# Fitting a Nanobody to an Acidic Helical Surface of a Barstar-Domain Protein

A surface that mixes carboxylates with nonpolar side chains poses a chemical problem: a binder must shield the nonpolar groups from water while leaving the acids either solvated or paired with polar partners. The largely helical site considered here, on a barstar (barnase inhibitor) domain-containing protein from Streptosporangiales, is such a surface. All structures and changes in binding described below are computational predictions, not observations.

Target sequence: MTAARPLPQWLTVSTGPAPAVIDGRACRTRAAFFEEAARVLRFPDYFGRNWDAFADSLSDATRAGTLTLVVEHAEDLLSAEPPEQFATLLSILAEAAHTGLTITLYADPDHEAPLRQRATEALT

Starting nanobody sequence: QVKLQESGGGLVQPGESLTLSCAVSVRFFRFKDMGWYRQAPGKQREMVASINVIDITIYLDSVKGRFTVSRDNTKNTVKLQMNSLKPEDTAIYYCNARGYGGSGVEDYWGQGTQVTVSS

The two are predicted to dock like this:
């Protein structure tokens, strides 16, 4: 057997699923977030659009393998909801991180500090 | 309906240990934090220990190093390990959870369990 030659560091071949990408601008409300999450994460048609169902579906997804979630324009994520909705989302994501979720929130530079503060307040 | 139920209280000698347990009827992501309060006769209820969703803990100064709060998401329980108990730890201990309700932050309380450390 001949070992494969290493690829250049700028090129990666991966067998894992592509990162799931959510546009925060499409997720300003809880209802819109559930629609986008179900579409992007391919939740089954019977997905109940509530936090318990989201937690269960996310748990199922992370048991199938590692899951990478990216949120673009994350300053808008649940921006039309009371703060506890964002806190609930982060609590669910924190639990999923124990079973294979990684998550990256992207924001414009002007929104970095407010987003960091918002996440810190939601988690503490 | 959110229900909290304590167990594990009792009478012990100074220096002994007890473990309090709190069974919770809903999933922990509903709460910002959870913990334990106590109230001795003639005193105000005081926070003893709390733990949040990322396991940051806060303790009353007089119990630091002796008490440990923990949670088990799979069993829906919150525990308080109390070591090196002293007579001044004698109180009714209450499980508490703070969650977001329709009108803002809501506190949920258990019925309390008596801990007595003989003098």
């Amino acid at each position: 057997m001949t070992a494969a030659r290493p690829l250049p560091q700028w090129l990666t071949v991966s067998t894992g699923p592509a990162p799931a990408v959510i546009d925060g601008r499409a997720c300003r409300t809880r209802a819109a977030f559930f629609e986008e999450a179900a579409r992007v994460l391919r939740f089954p048609d019977y997905f109940g659009r509530n936090w318990d169902a989201f937690a269960d579906s996310l748990s199922d997804a992370t048991r199938a393998g590692t899951l990478t979630l990216v949120v673009e324009h994350a300053e808008d994520l649940l921006s039309a909801e009371p703060p506890e909705q964002f806190a609930t989302l982060l609590s669910i994501l924190a639990e999923a991180a124990h079973t294979g979720l990684t998550i990256t929130l992207y924001a414009d530079p002007d929104h970095e500090a407010p987003l960091r503060q918002r996440a810190t307040e939601a988690l503490t | 309906q959110v229900k909290l139920q304590e167990s594990g209280g009792g009478l012990v000698q100074p220096g002994e240990s007890l473990t309090l347990s709190c069974a919770v009827s809903v999933r922990f992501f509903r709460f910002k934090d959870m913990g334990w309060y106590r109230q001795a006769p003639g005193k105000q209820r005081e926070m003893v220990a709390s733990i949040n969703v990322i396991d940051i803990t806060i303790y009353l100064d007089s119990v630091k190093g002796r008490f440990t709060v923990s949670r088990d998401n799979t069993k829906n329980t919150v525990k308080l390990q109390m070591n090196s108990l002293k007579p001044e730890d004698t109180a009714i201990y209450y499980c508490n959870a703070r969650g977001y309700g329709g009108s803002g932050v809501e506190d949920y309380w258990g019925q309390g369990t008596q801990v007595t450390v003989s003098s």

Residues are numbered sequentially along each chain, not by an antibody convention. In the starting model, binder F29 in CDR1 lies against a mostly nonpolar patch, while its neighbours R27 and R30 pair with target aspartates. CDR2 meets the target's C-terminal end, framework residues R71 and N73 engage target E95, and CDR3 contributes Y100. Each variant is built from and compared with the working design, the best sequence up to that point.

## 1. N to T at position 52

Binder N52, in CDR2, hydrogen-bonds to the backbone of target L123. Substituting threonine is predicted to impair binding. The variant cannot be placed confidently on the target, but the shorter, branched threonine may fail to reproduce the amide's bond.

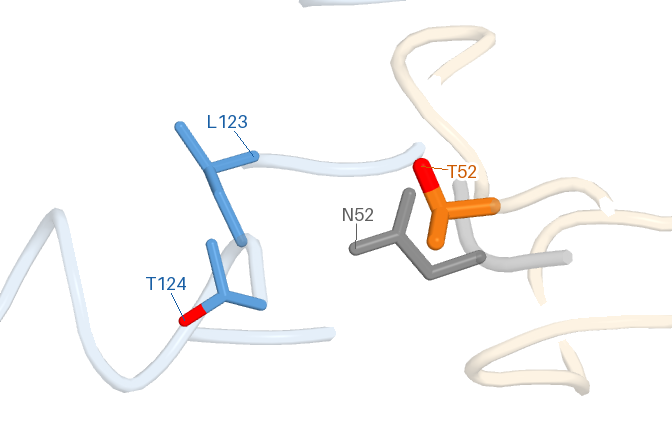
N to T at position 52 near target L123 and T124, with the old side chain in gray, the new one in orange and target residues in blue. Throughout, dashed lines are the polar contacts of just the one model drawn; only those that persist from model to model count as bonds in the text.

## 2. V to D at position 53

The adjacent binder residue, V53, rests against target L123 and here becomes aspartate. The calculation disfavors the change and yields no reliable arrangement of the complex. A carboxylate probably pays too much to shed its water beside a leucine.

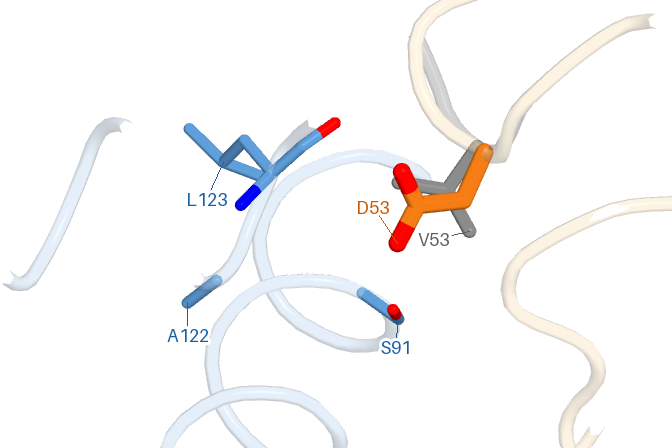
V to D at position 53, overlaid on the earlier pose, with target S91, A122 and L123.

## 3. I to T at position 54

Threonine replaces binder I54, another CDR2 residue touching target L123. This is expected to hurt. Its contacts are uncertain, though threonine keeps the branching with less hydrocarbon, which suggests a loss of nonpolar contact.

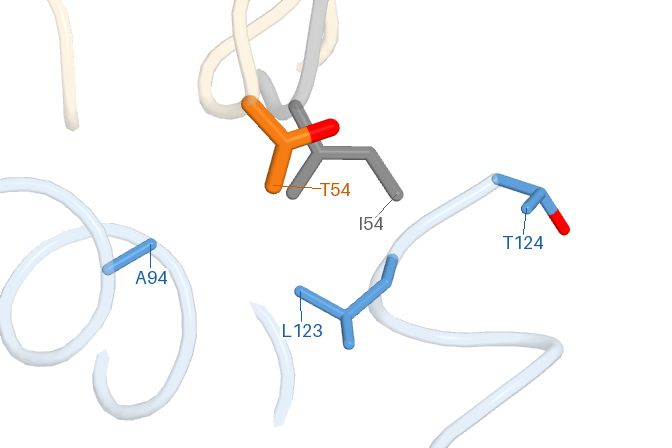
I to T at position 54, beside target A94, L123 and T124.

## 4. F to M at position 29 and Y to R at position 100

Binder F29 contacts target W51, D52, A55, T88, S91 and I92, while binder Y100 lies against target E84 and A87. Replacing them with methionine and arginine, respectively, is predicted to be harmful. No dependable pose emerges. Removing either flat aromatic ring could loosen the fit, and the effects cannot be separated.

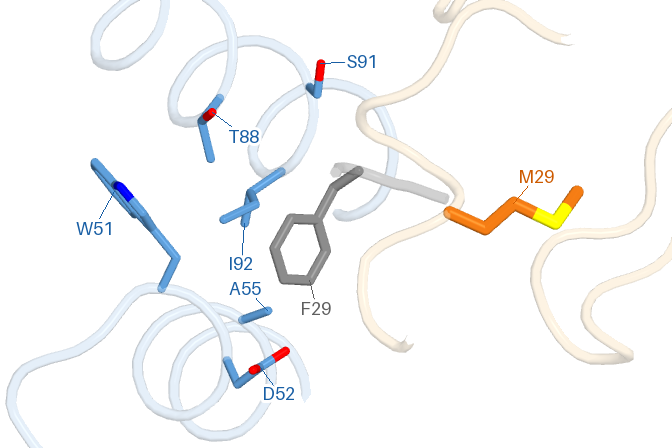
F to M at position 29, overlaid on the earlier pose, among target W51, D52, A55, T88, S91 and I92.

## 5. N to M at position 52

Methionine takes the place of binder N52, the hydrogen-bond partner of the target L123 backbone. Binding is predicted to diminish, and the geometry is unresolved. Methionine offers length but no side-chain donor, so, together with threonine, it hints that the amide itself matters.

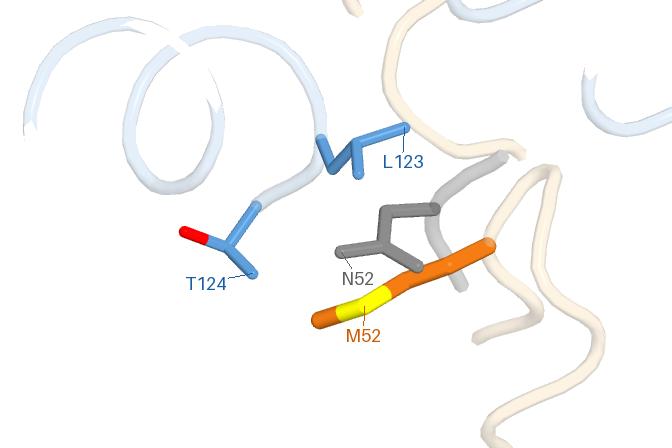
N to M at position 52, with target L123 and T124.

## 6. R to K at position 30

Binder R30, which forms a salt bridge with target D52, becomes lysine. The substitution is predicted to be harmless but brings no gain, so the starting sequence remains the working design. Lysine keeps the bridge, suggesting that either cation serves, although binder K32 loses its hydrogen bond to the target E121 backbone.

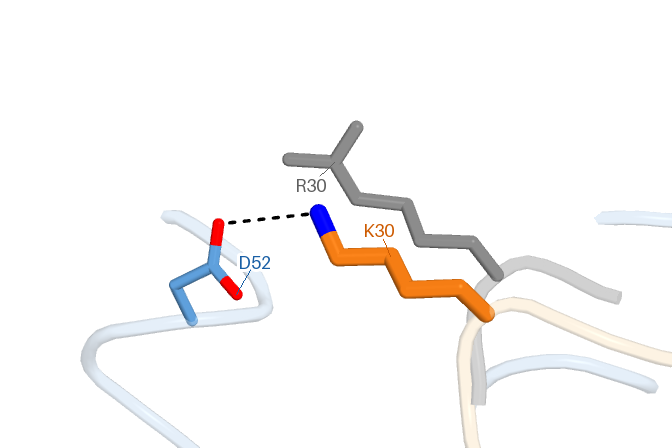
R to K at position 30, with target D52.

## 7. F to P at position 29

Proline replaces binder F29 on the patch around target W51 and I92. The variant is disfavored by the calculation, which finds no convincing placement for it. Proline removes the aromatic ring and constrains the CDR1 backbone, and either could be responsible.

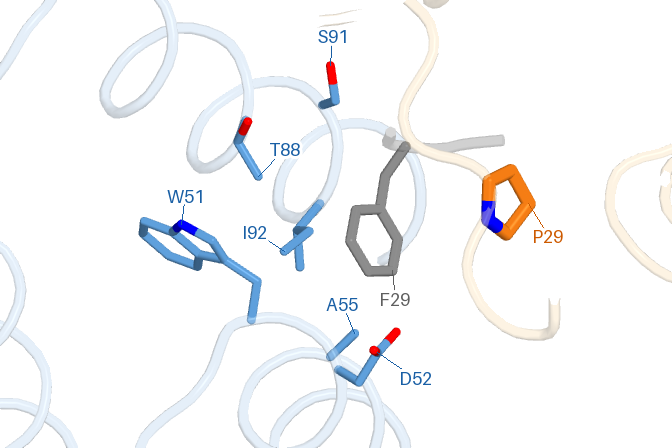
F to P at position 29, overlaid on the earlier pose, with target W51, D52, A55, T88, S91 and I92.

## 8. F to Y at position 29 and Y to F at position 100

Binder F29, on the target W51 patch, gains a hydroxyl, while binder Y100, against target E84 and A87, loses one. The pair is predicted to improve binding, and this variant becomes the working design.

Y29 retains the ring's contacts and hydrogen-bonds to both the side chain and backbone of target D52, while its own backbone bonds to target S91. F100 keeps the tyrosine's neighbours and also reaches target S91. Binder K32 loses its bond to target E121. Preserving both rings while adding contacts plausibly explains the gain, but neither substitution can be credited alone.

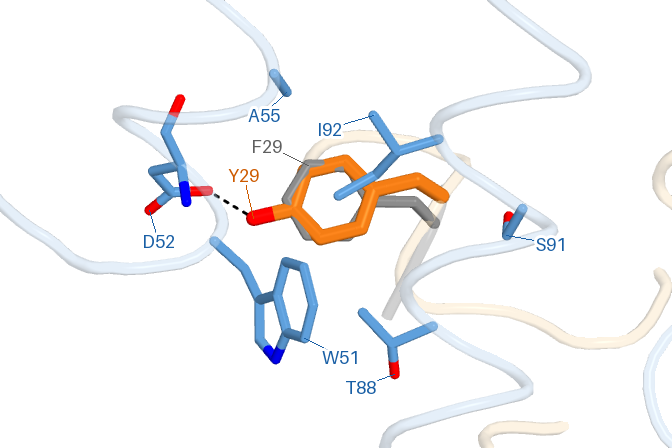
F to Y at position 29, among target W51, D52, A55, T88, S91 and I92.

## 9. F to Q at position 28, N to V at position 52 and F to Y at position 100

This variant alters every CDR. Binder F28 only grazes target S91 and E95, binder N52 bonds to the target L123 backbone, and binder F100 meets target E84, A87 and S91. The combination is expected to hurt severely, and no trustworthy complex results. Losing the N52 amide is a reasonable suspect given the earlier variants, although the other substitutions may contribute.

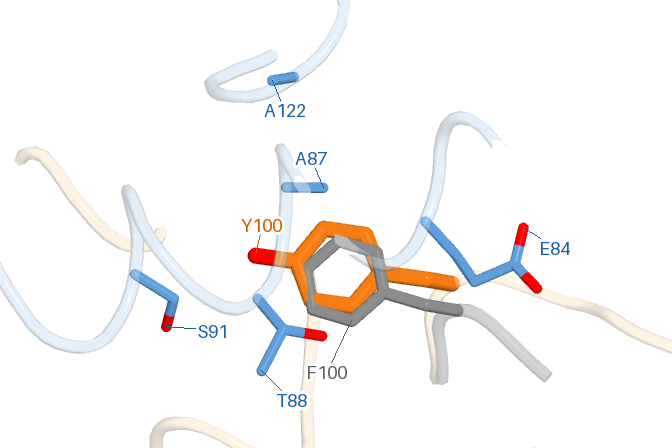
F to Y at position 100, with target E84, A87, T88, S91 and A122.

## 10. N to P at position 52

Binder N52, still bonded to the target L123 backbone, is changed to proline. The substitution is predicted to be harmful, with the binding mode left undefined. Like the other replacements here, proline lacks the amide, and it may also distort CDR2.

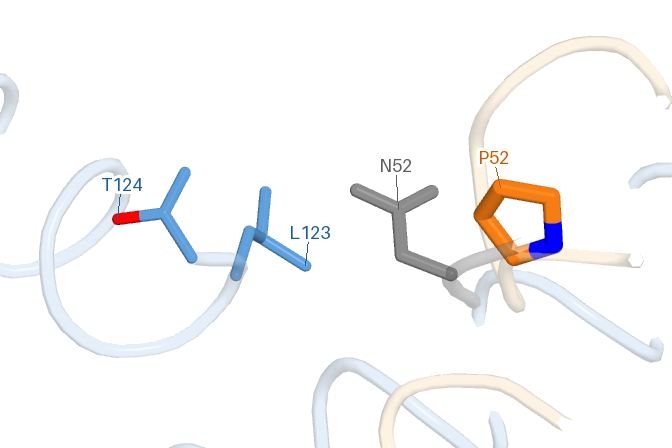
N to P at position 52, near target L123 and T124.

## 11. Y to M at position 29, K to H at position 32 and F to K at position 100

Before substitution, binder Y29 covers the target W51 patch and bonds to D52 and S91 there, binder K32 in CDR1 brushes target T124, and binder F100 lies along target E84, A87 and S91. Changing all three is predicted to diminish binding greatly. New contacts cannot be assigned, but as in variant 4, exchanging both rings for flexible chains probably sacrifices close packing. The histidine's share is unknown.

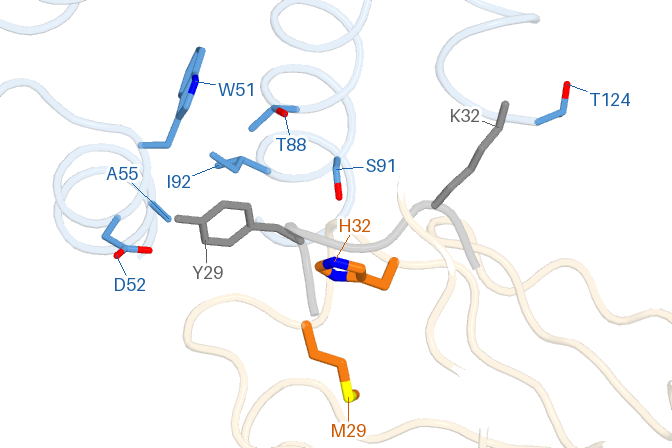
Y to M at position 29 and K to H at position 32, overlaid on the earlier pose, with target residues including W51, D52, S91 and T124.

## 12. F to L at position 28, Y to F at position 29 and D to S at position 33

These substitutions all fall in CDR1. Binder F28 lightly touches target S91 and E95, binder Y29 occupies the target W51 patch with bonds to D52, and binder D33 has no persistent partner. Together they are predicted to boost binding, and all are carried forward.

Neither L28 nor S33 holds a steady contact. F29 keeps the packing and the backbone bond to target S91 but gives up the hydrogen bonds to target D52, so the hydroxyl appears dispensable. In CDR2, binder D55 gains a hydrogen bond to target H98. The contacts explain the gain only partly; a shifted loop or less negative charge near an acidic target might contribute.

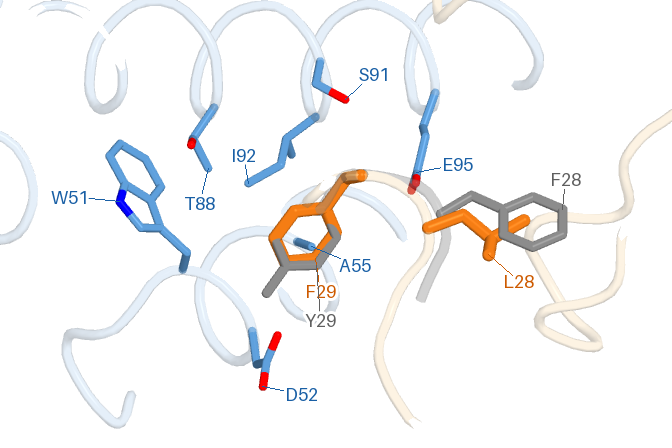
Y to F at position 29 and F to L at position 28, with target residues including W51, D52, S91 and E95.

## 13. F to R at position 29

Arginine replaces the restored binder F29, which sits against target W51, I92 and their neighbours. The calculation strongly disfavors this variant and cannot settle on a pose. Despite the nearby target D52, the patch seems to call for an aromatic ring rather than a flexible cation.

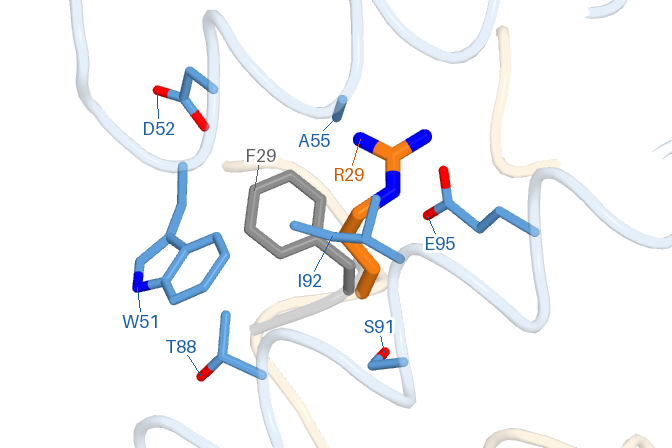
F to R at position 29, overlaid on the earlier pose, with target residues including W51, D52, I92 and E95.

## 14. R to K at position 27 and I to D at position 54

Binder R27 forms a salt bridge with target D56, and binder I54 leans on target L123. Changing them to lysine and aspartate is predicted to impair binding severely, leaving no credible model of the contacts. Lysine conserves the charge, so a carboxylate beside leucine is the likelier cause, echoing variant 2, but it is not tested alone.

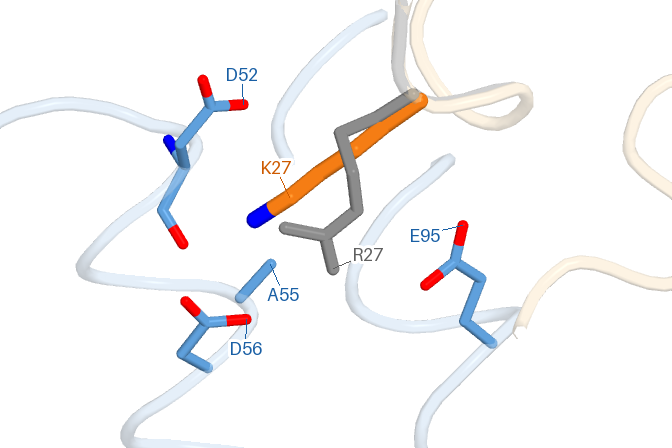
R to K at position 27, overlaid on the earlier pose, with target D52, A55, D56 and E95.

## 15. R to Y at position 30

In the working design, binder R30 no longer holds its original salt bridge or any other stable target contact. Tyrosine at this position is expected to help, and it is retained. Y30 lies against target W51, D52 and T88 and hydrogen-bonds to that aspartate. It probably extends the aromatic cover provided by binder F29 while giving the acid a polar partner.

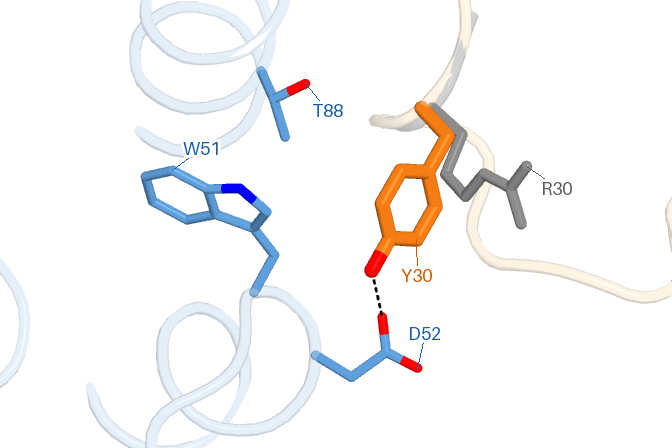
R to Y at position 30, with target W51, D52 and T88.

## 16. V to F at position 53, V to D at position 105 and D to H at position 107

Binder V53 touches target L123, whereas V105 and D107 in CDR3 make no lasting contact. The substitutions together are predicted to leave binding essentially unchanged and are not adopted. F53 spreads across target L90, S91, A94, A122 and L123, and binder I54 regains a lapsed contact with L123, but binder Y30 loses its packing against target D52. Gains and losses may cancel, or the CDR3 changes may mask a benefit.

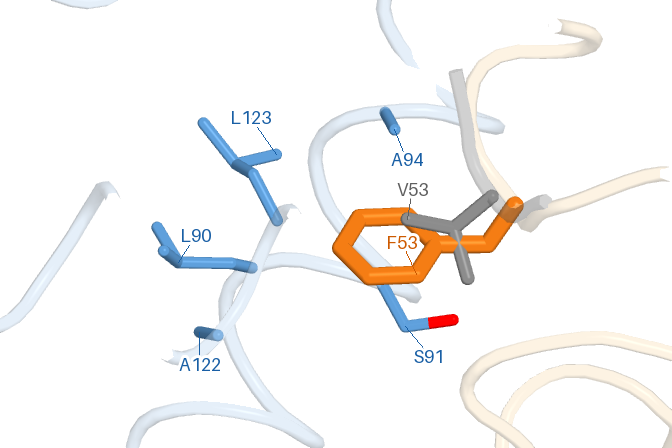
V to F at position 53, with target L90, S91, A94, A122 and L123.

## The resulting design and the preferences of the site

The best design overall is variant 15: QVKLQESGGGLVQPGESLTLSCAVSVRLFYFKSMGWYRQAPGKQREMVASINVIDITIYLDSVKGRFTVSRDNTKNTVKLQMNSLKPEDTAIYYCNARGFGGSGVEDYWGQGTQVTVSS

It differs from the start by F to L at position 28, R to Y at position 30, D to S at position 33 and Y to F at position 100. Together these are predicted to improve binding greatly, although confidence in the modelled interface is only moderate.

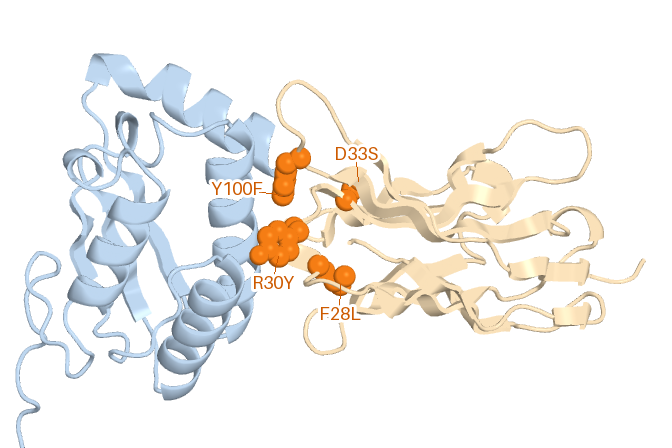
The final complex, with the target in pale blue, the binder in pale orange and side chains that differ from the start as orange spheres.

The predictions favor an aromatic core. Binder position 29 suits phenylalanine or tyrosine over the patch around target W51 and I92, and tyrosine at 30 adds both packing and a hydrogen bond to target D52. Phenylalanine at binder position 100 covers target E84, A87 and S91, though its contribution is never isolated. Polar pairs surround this core: binder R27 with target D56, binder K32 with the target E121 backbone, binder D55 with target H98, and binder N73 with target E95.

In CDR2, the calculation favors nonpolar residues at 53 and 54 and asparagine at 52, even though N52 and I54 are not among the final model's steady contacts. It disfavors replacing that asparagine, placing aspartate or a small polar residue against target L123, and trading the rings at 29 and 100 for nonaromatic side chains, including cations that might seem suited to so acidic a surface.